# Shaping a minibinder against a nuclear transport factor 2 family protein

The starting design is a helical minibinder of 88 residues, set against a nuclear transport factor 2 family protein. All structures and binding effects described here are computed predictions, not measurements.

Target sequence: MMKNKEEEAEAEIKEMVDQETQAWDNQDVDKLMGIFHHDMVWPWPRTPQSHDPLDWIFELGRFNYERWRKEWTELFASHRLVHNNRKIVKINVSKEADGAFAVVDVDTLWQRISDGKDFHWHGRACKIYTKLNDKWKMISHTGLLDYSSRQN

Starting binder: MSEKVKEILDLVEEAIEDIPEEERQELIQRAADIYNSLSDSERQEFFDEFEKRFKMGLAMLIMGFSQGNPAEALEELVEMLMIKKKAQ

Predicted starting complex, target first:
Amino acid sequence: MMKNKEEEAEAEIKEMVDQETQAWDNQDVDKLMGIFHHDMVWPWPRTPQSHDPLDWIFELGRFNYERWRKEWTELFASHRLVHNNRKIVKINVSKEADGAFAVVDVDTLWQRISDGKDFHWHGRACKIYTKLNDKWKMISHTGLLDYSSRQN
Amino acid sequence: MSEKVKEILDLVEEAIEDIPEEERQELIQRAADIYNSLSDSERQEFFDEFEKRFKMGLAMLIMGFSQGNPAEALEELVEMLMIKKKAQ
Repeated sequence: MMKNKEEEAEAEIKEMVDQETQAWDNQDVDKLMGIFHHDMVWPWPRTPQSHDPLDWIFELGRFNYERWRKEWTELFASHRLVHNNRKIVKINVSKEADGAFAVVDVDTLWQRISDGKDFHWHGRACKIYTKLNDKWKMISHTGLLDYSSRQN
Repeated sequence: MSEKVKEILDLVEEAIEDIPEEERQELIQRAADIYNSLSDSERQEFFDEFEKRFKMGLAMLIMGFSQGNPAEALEELVEMLMIKKKAQ
């Protein structure tokens, strides 16, 4: 029974990641806003090599619905999506089946429409989810870190 | 508005004018130094106030994905503003 709940939660988290990817692919701002918890926090590494959390800051701060909606809307209006490769490397579910994280390798390339300049999101992120009122919400997200010089 | 946030915005507004590139880069570097000194709440204020002053979003995404290089990020924001200004 507990094993079956864990398998169900794992599939639900895979679906959460897939739905987020689809929202990026379709430039669907409202769908993106529905995945992130309104009280989400986003600790951010100073550089892609800042693997030690002692170096992390709140550069993006606390999630702010109005700012994030405007930022994503403007991104989608001013940039063309060139590719969006999101690879789930690992999903881990709490034994209670109501907490989870997903490790995702992100390779998303935007290109500015006005002059063709690249805006590249690349690295490994940990997406942290909790189940609230029977619905999964992303409550935290690490920044994008480069682990390419390490095995695994 | 905090004094630091106002100072960055004033530097950006000056940097988008028709000035020598060397002078523009100096203004951008000064703004980047101040940005690095901002508290978390001041960074949030900067993103909001940037949009209000320049009527352009993306400050948060551009600065955040700079990953520790605010001078390059501010240069990008200045470039976008210069393009927007010419398109008017």

The binder's helices 2 and 3 make mostly polar contacts with the target's Glu59, Arg67 and Lys70. A loop then leads into helix 4, whose hydrophobic side chains meet the target's Trp44, Trp68, Trp72, Leu75, Phe119 and Trp121. Helix 5 lies beside the target's Arg112, Ser114 and Lys117. Each step mutates the best design so far, called the parent, and is compared with it.

## The three helices facing the target

Consider step 1, Val12 to Ile, Glu72 to Lys and Glu76 to Tyr in the binder, which is predicted to improve binding greatly. Positions 12 and 72 have no steady target contact before or after. Glu76 forms a salt bridge with the target's Arg112, whereas Tyr76 hydrogen-bonds to the target's His79, makes a backbone hydrogen bond with Arg112, and rests against Arg112, Lys117 and Phe119. A ring with a polar tip plausibly suits this mixed surface, though the mutations are not tested separately. The binder's Arg43 loses its salt bridge to the target's Glu59. This variant becomes the parent.

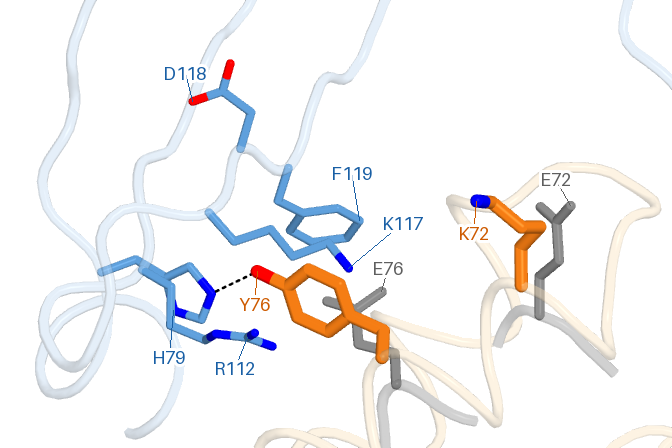
Binder Glu76 to Tyr and Glu72 to Lys with target His79, Arg112, Lys117 and Phe119, showing old side chains in gray, new ones in orange and target residues in blue. These views use one predicted model apiece and draw its polar contacts as dashes; the text goes by what most predictions agree on, which may be fewer bonds.

Step 2 pairs Arg43 to Glu with Gly64 to Glu, and is predicted to underperform the parent badly. In the parent, Arg43 hydrogen-bonds to the backbone of the target's Phe58 and lies against Glu59, while Gly64 makes a backbone hydrogen bond with the target's Trp44. The variant cannot be placed reliably. Charge repulsion at 43 or crowding at 64 could be responsible.

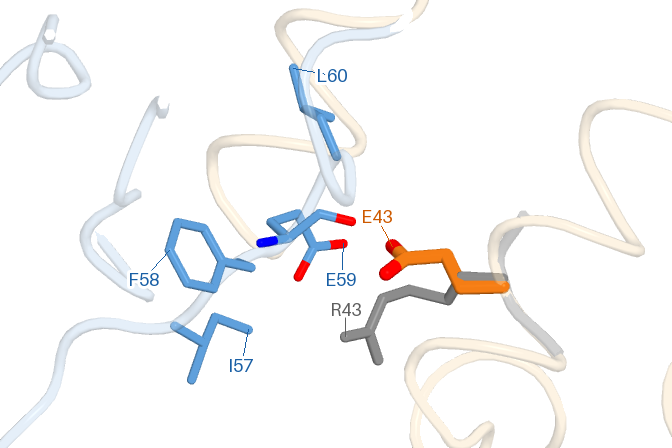
Binder Arg43 to Glu near target Phe58 and Glu59, with the variant laid onto the parent's pose.

## The loop into helix 4 and its neighbours

Step 3, Leu58 to Asn, versus the parent: weaker predicted binding. The binder's Leu58 touches the target's Glu74 and Leu75 and makes a backbone hydrogen bond with Glu71. Asn keeps only the Glu74 contact, suggesting that a polar amide is a poor partner for the target's leucine.

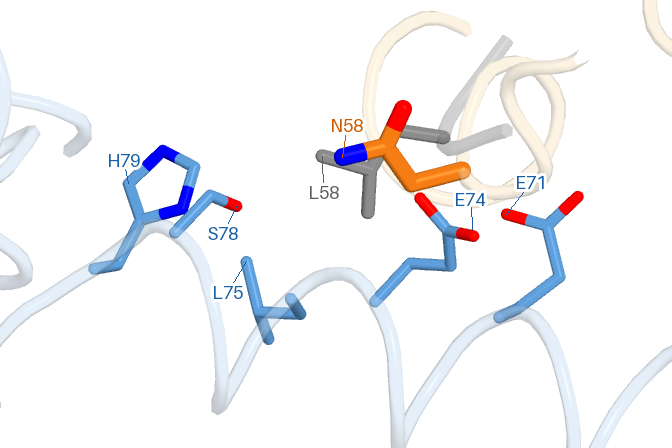
Binder Leu58 to Asn beside target Glu71, Glu74 and Leu75.

Step 4 changes the same Leu58 to Trp, and the computed verdict is strongly destabilizing for binding. Trp keeps the backbone bond to the target's Glu71 but leaves Glu74 and Leu75 for the target's Leu60. The binder's Gln44 and Met60 lose hydrogen bonds, and new salt bridges elsewhere do not compensate. Position 58 seems to need the right size as well as hydrophobicity.

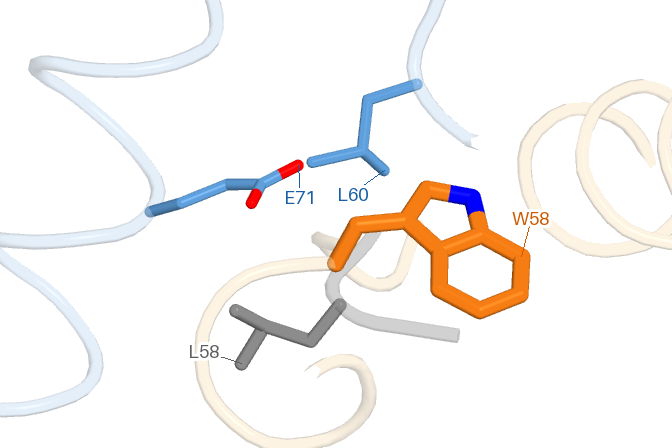
Binder Leu58 to Trp with target Leu60 and Glu71, the old binder laid onto the new pose.

Consider step 5, Leu61 to Ile, Ile62 to Lys and Tyr76 to Ala, which is expected to worsen binding sharply. In the parent, Leu61 nestles against the target's Glu71, Trp72 and Leu75, and both Ile62 and Tyr76 touch the target's Phe119. No dependable pose emerges for the variant. It reshapes a hydrophobic contact, puts a charge beside an aromatic ring and removes the tyrosine all at once, so the blame cannot be assigned.

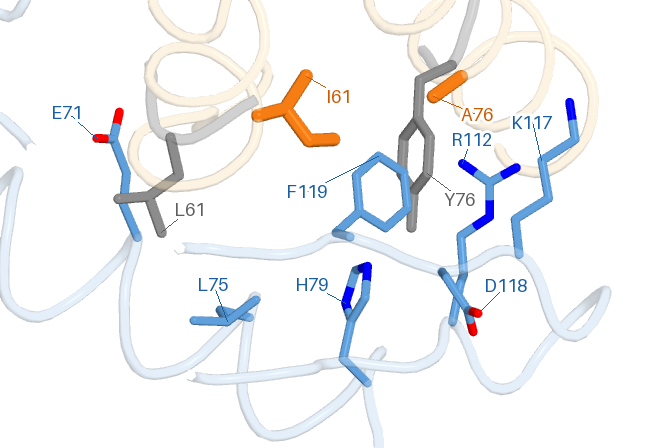
Binder Tyr76 to Ala and Leu61 to Ile with target Glu71, Leu75, His79, Arg112 and Phe119.

Step 6, Ala59 to Pro, is predicted to match the parent. Either residue only grazes the target's Glu71, and small contacts are traded elsewhere. Proline often fits at the start of a helix, which may explain the tolerance. The mutation is not kept.

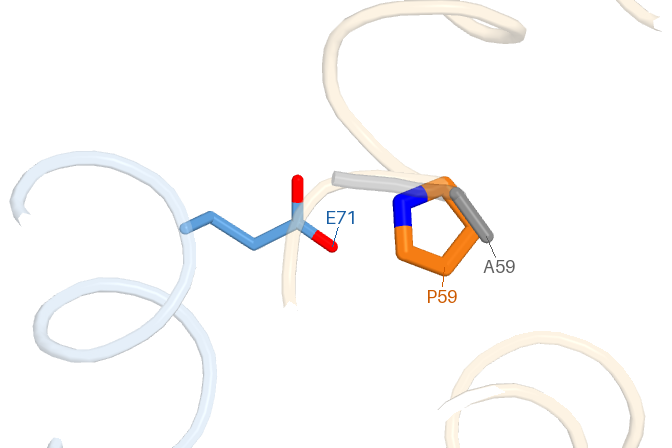
Binder Ala59 to Pro near target Glu71.

## Helix 5 and the rest of the binding face

Step 7, Glu79 to Tyr, versus the parent: weaker in the prediction. The binder's Glu79 forms salt bridges with the target's Arg112 and Lys117, while Tyr just brushes Arg112. The exchange resembles the one at position 76, but here the ring finds little to replace the lost charge pairing.

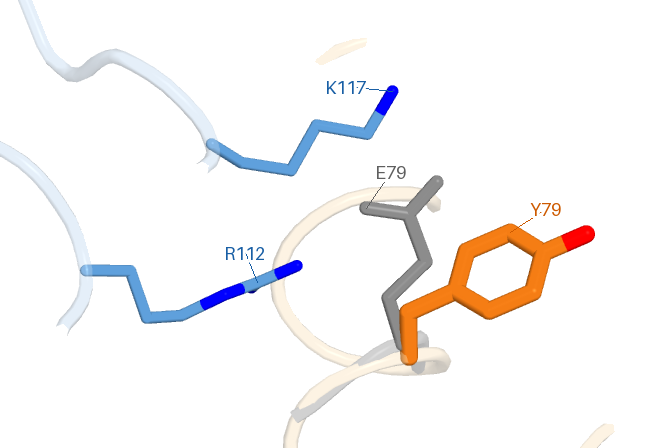
Binder Glu79 to Tyr with target Arg112 and Lys117.

Step 8 combines Leu58 to Trp with Tyr76 to Gln, and the modelled verdict is heavily destabilizing for binding. The variant's placement is too uncertain to read contacts from. Gln lacks the ring that lies against the target's Arg112, Lys117 and Phe119, but Trp58 is already costly alone, so this says little about Gln itself.

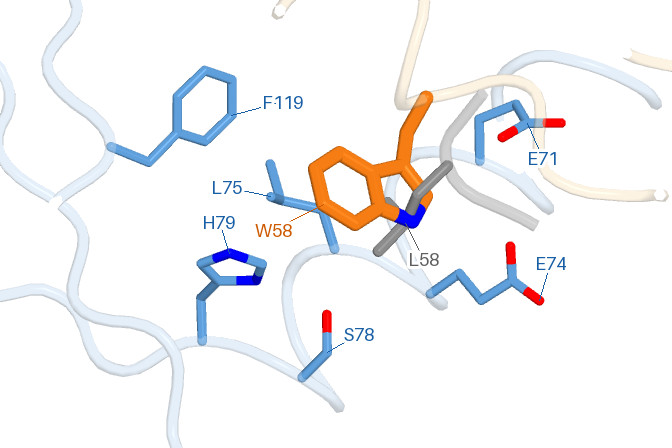
Binder Leu58 to Trp with target Glu71, Glu74 and Leu75.

Consider step 9, Arg43 to Tyr, Glu51 to Asp and Glu79 to Arg, which is predicted to weaken binding greatly. Tyr43 touches the target's Ile57 in place of Phe58 and Glu59. Asp51 keeps the salt bridge to the target's Lys70 but loses the close packing. Arg79 gives up the bridges to the target's Arg112 and Lys117 and brings a like charge toward them. That reversal is a likely contributor, though it is not isolated, and the binder's Gln44 and Met60 also lose hydrogen bonds.

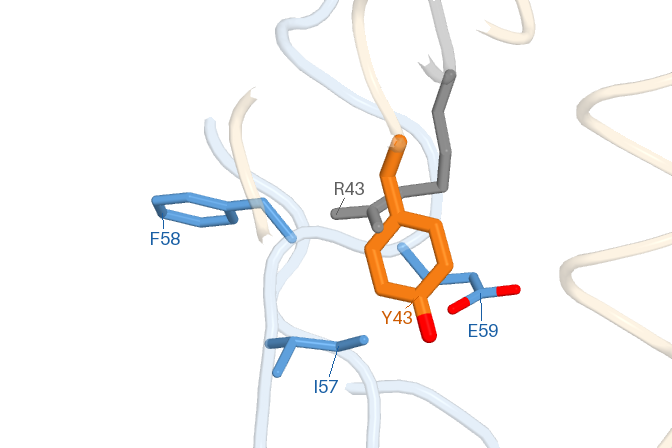
Binder Arg43 to Tyr beside target Ile57, Phe58 and Glu59.

Step 10, Met60 to Val with Met80 to Tyr, is expected to fall far short of the parent. The binder's Met60 contacts the target's Leu60, Arg67, Trp68 and Glu71, and Met80 leans on the target's Arg112. Both flexible side chains give way to stiffer shapes, but without a trustworthy pose the cause remains open.

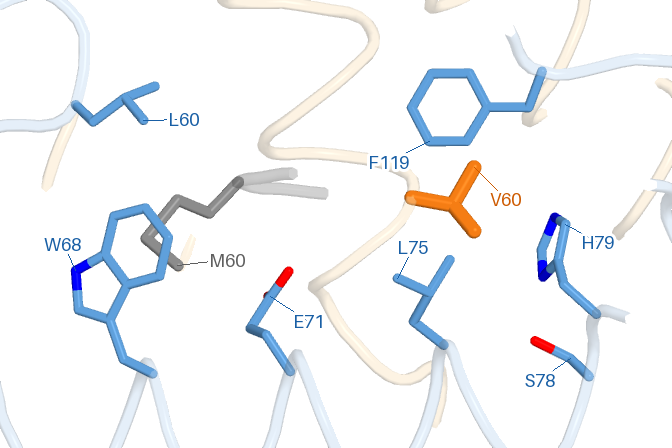
Binder Met60 to Val near target Leu60, Trp68 and Glu71, with the variant laid onto the parent's pose.

## Around helix 3

Step 11, Asp40 to Glu, Asp48 to Glu and Ile83 to Ala, versus the parent: predicted to be about equivalent. Glu40 reaches the target's Phe58, which Asp scarcely meets. Glu48 loses the salt bridge to the target's Arg67, Ala83 draws back from the target's Ser114, and the binder's Arg43 regains its bridge to the target's Glu59. Gains and losses may cancel, and the parent stays.

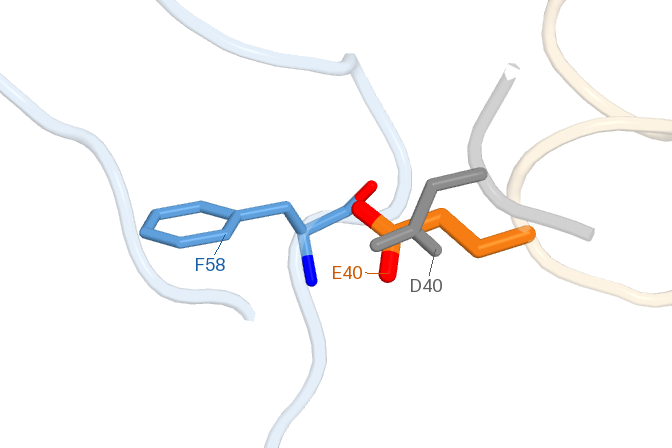
Binder Asp40 to Glu beside target Phe58.

Step 12 changes Arg43 to Asn, and the computed verdict is roughly neutral for binding. Asn drops the hydrogen bond to the backbone of the target's Phe58 and hardly reaches Glu59, while the binder's Gln44 gains a bond to the backbone of that glutamate. Arginine thus seems dispensable, so its loss alone is unlikely to explain steps 2 and 9. The parent is unchanged.

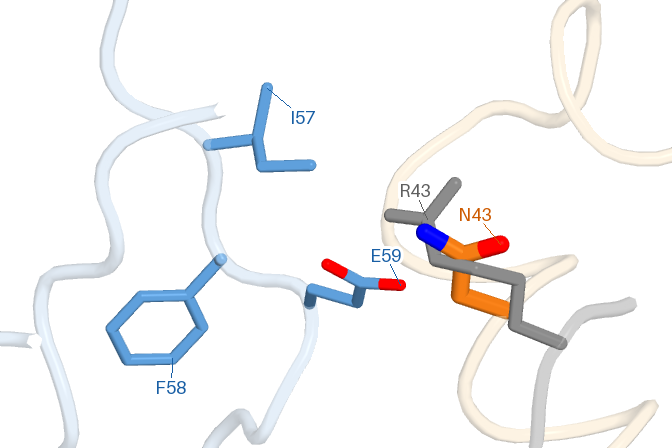
Binder Arg43 to Asn near target Phe58 and Glu59.

Consider step 13, Gly57 to Tyr, Phe65 to Met and Gln67 to Glu, which is predicted to worsen binding markedly. Tyr57 swaps a backbone hydrogen bond with the target's Glu74 for contact with Lys70 and Glu71. Phe65 sits among the target's Trp44, Phe119, Trp121 and Leu144, of which Met retains only Trp121. Glu67 leaves the target's Pro48 and hydrogen-bonds to His122, and polar contacts along binder helix 3 are reshuffled. Losing the ring from that aromatic cluster is a plausible cause, though unproven.

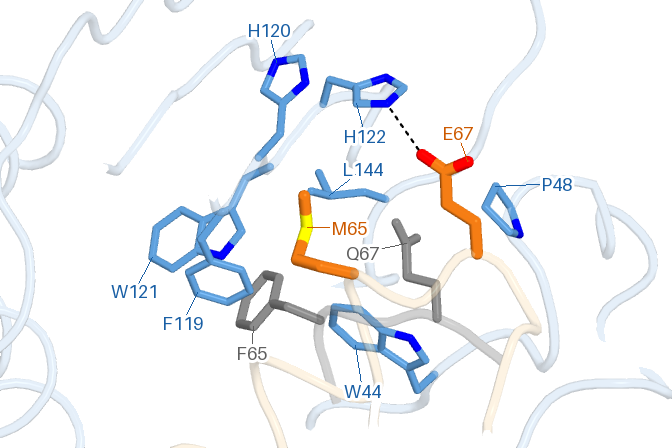
Binder Phe65 to Met and Gln67 to Glu with target Trp44, Pro48, Phe119, Trp121, His122 and Leu144.

Step 14, Asp40 to Ile, is predicted to outperform the parent. Ile settles against the target's Phe58, where Asp makes only glancing contact, and the binder's Arg43 recovers its salt bridge with the target's Glu59. A hydrophobic side chain probably suits the phenyl ring better than a carboxylate does. This variant becomes the parent.

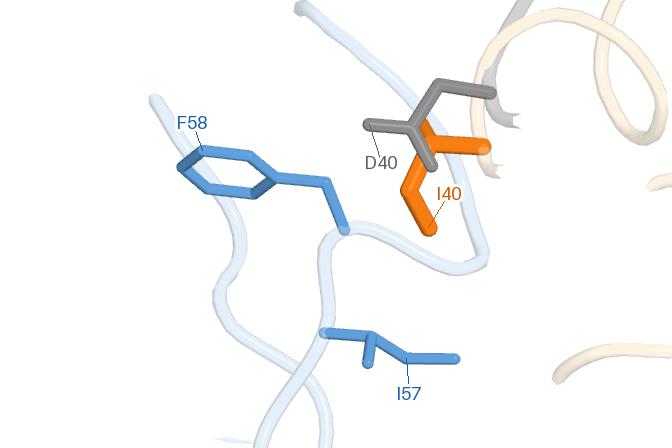
Binder Asp40 to Ile with target Ile57 and Phe58.

Step 15, Tyr35 to Leu, versus the parent: far weaker modelled binding. Tyr35, on helix 2, lies against the target's Glu59 and hydrogen-bonds to it, while Leu makes no lasting contact. The pose shifts, and the binder's Glu51, Leu58 and Met60 lose contacts too, suggesting that the tyrosine helps position the whole binder.

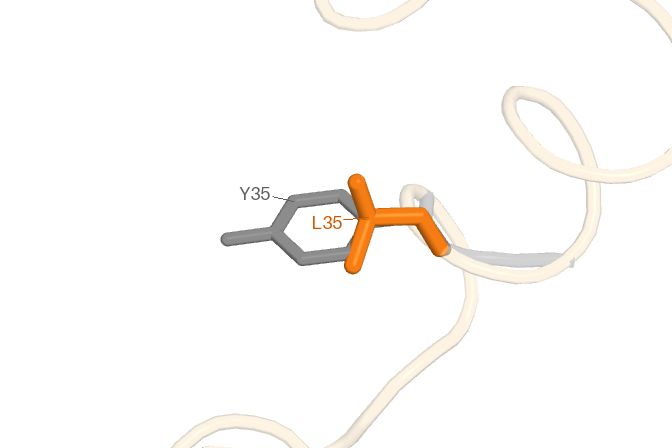
Binder Tyr35 to Leu, the old binder laid onto the new pose, with no target residue close enough to be drawn.

Step 16 brings Ile40 to Met, Glu79 to Trp and Met80 to Tyr, with a predicted verdict of strongly destabilizing for binding. Met40 touches the target's Ile57 as well as Phe58, and Tyr80 maintains contact with the target's Arg112. Trp79, however, forfeits the salt bridges to Arg112 and Lys117, and the binder's Tyr76 slips off that lysine. The loss at 79 echoes step 7, though the other mutations may contribute.

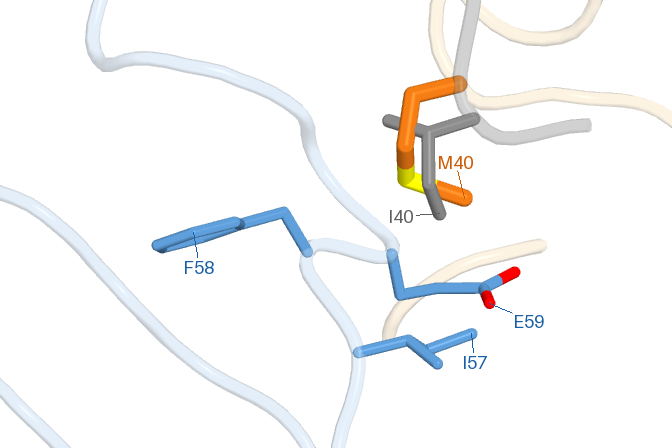
Binder Ile40 to Met with target Ile57, Phe58 and Glu59.

## Helices 4 and 5

Consider step 17, Lys55 to Gly and Met60 to Pro, which is expected to improve binding. Neither residue at loop position 55 steadily touches the target. Pro60 keeps the contacts with the target's Arg67, Trp68 and Glu71 but loses Leu60. The binder's Glu51 packs less closely with the target's Lys70 and approaches the like-charged Glu74. These contacts do not explain the gain. Glycine might ease the turn, or proline might stiffen the start of helix 4. Both mutations pass into the new parent.

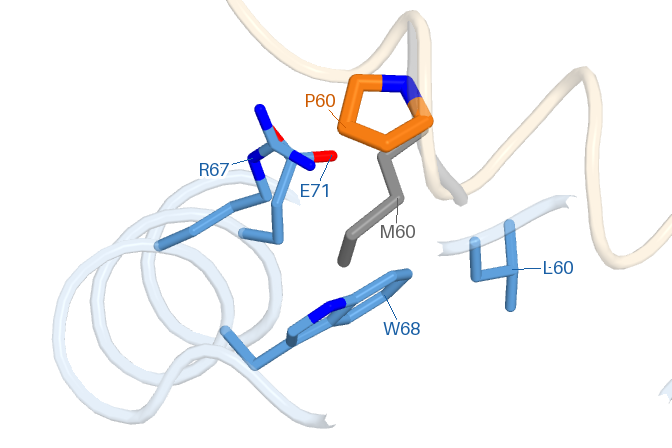
Binder Met60 to Pro with target Leu60, Arg67, Trp68 and Glu71.

Step 18, Tyr76 to His, is predicted to rank far below the parent. No convincing pose is found. The smaller, more polar ring presumably cannot both reach the target's His79 and cover Arg112, Lys117 and Phe119. This single mutation is the clearest evidence that the tyrosine matters.

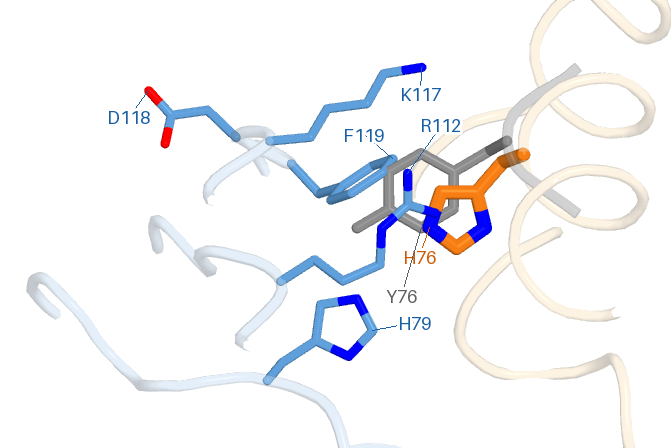
Binder Tyr76 to His with target His79, Arg112, Lys117 and Phe119.

Step 19, Ile83 to Lys, versus the parent: much weaker predicted binding. Ile rests on the target's Ser114, whereas Lys puts a positive charge near Arg112. Farther off, the binder's Ile40 and Gln44 lose their contacts with the target's Phe58 and Arg67. Since Ala83 is tolerated within step 11, repulsion is a likelier cause than lost packing.

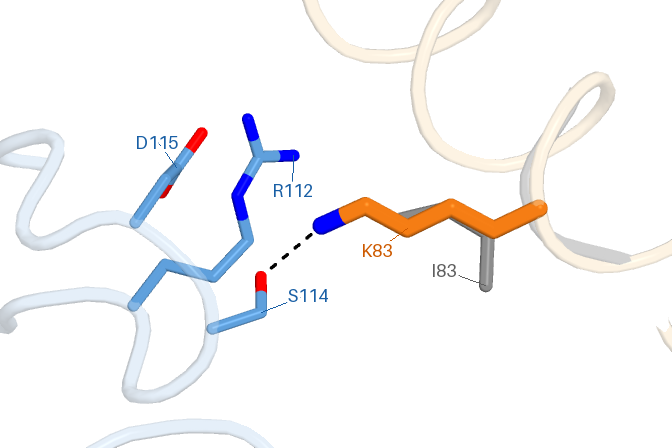
Binder Ile83 to Lys with target Arg112, Ser114 and Asp115, the old binder laid onto the new pose.

## The interface as a whole

The best design is the one from step 17, which has a confidently modelled interface and is predicted to bind far better than the start. It carries Val12 to Ile, Asp40 to Ile, Lys55 to Gly, Met60 to Pro, Glu72 to Lys and Glu76 to Tyr.

Final binder: MSEKVKEILDLIEEAIEDIPEEERQELIQRAADIYNSLSISERQEFFDEFEKRFGMGLAPLIMGFSQGNPAKALEYLVEMLMIKKKAQ

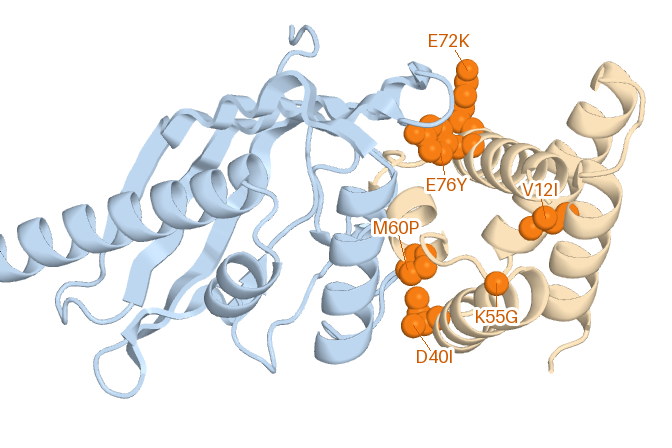
The final complex, with the target pale blue, the binder pale orange and side chains that differ from the start as orange spheres.

The predictions favor a hydrophobic centre, with binder Leu58 against the target's Leu75, and Leu61, Ile62 and Phe65 against its aromatic residues. The case for those last three rests on contacts and combined mutations only. Gly55 and Pro60 are favored as a pair. At one end of the interface, the binder does best with Tyr35 bonded to the target's Glu59 and a hydrophobic Ile40 against its Phe58. At the other, it does best with Tyr76 reaching the target's His79 and an acidic Glu79 facing its Arg112 and Lys117.

Binder positions 43 and 59 allow some freedom, accepting Asn and Pro respectively. The predictions argue against Asn or Trp at 58, Leu at 35, His at 76, an aromatic ring in place of the acid at 79, and added positive charge near the target's Arg112.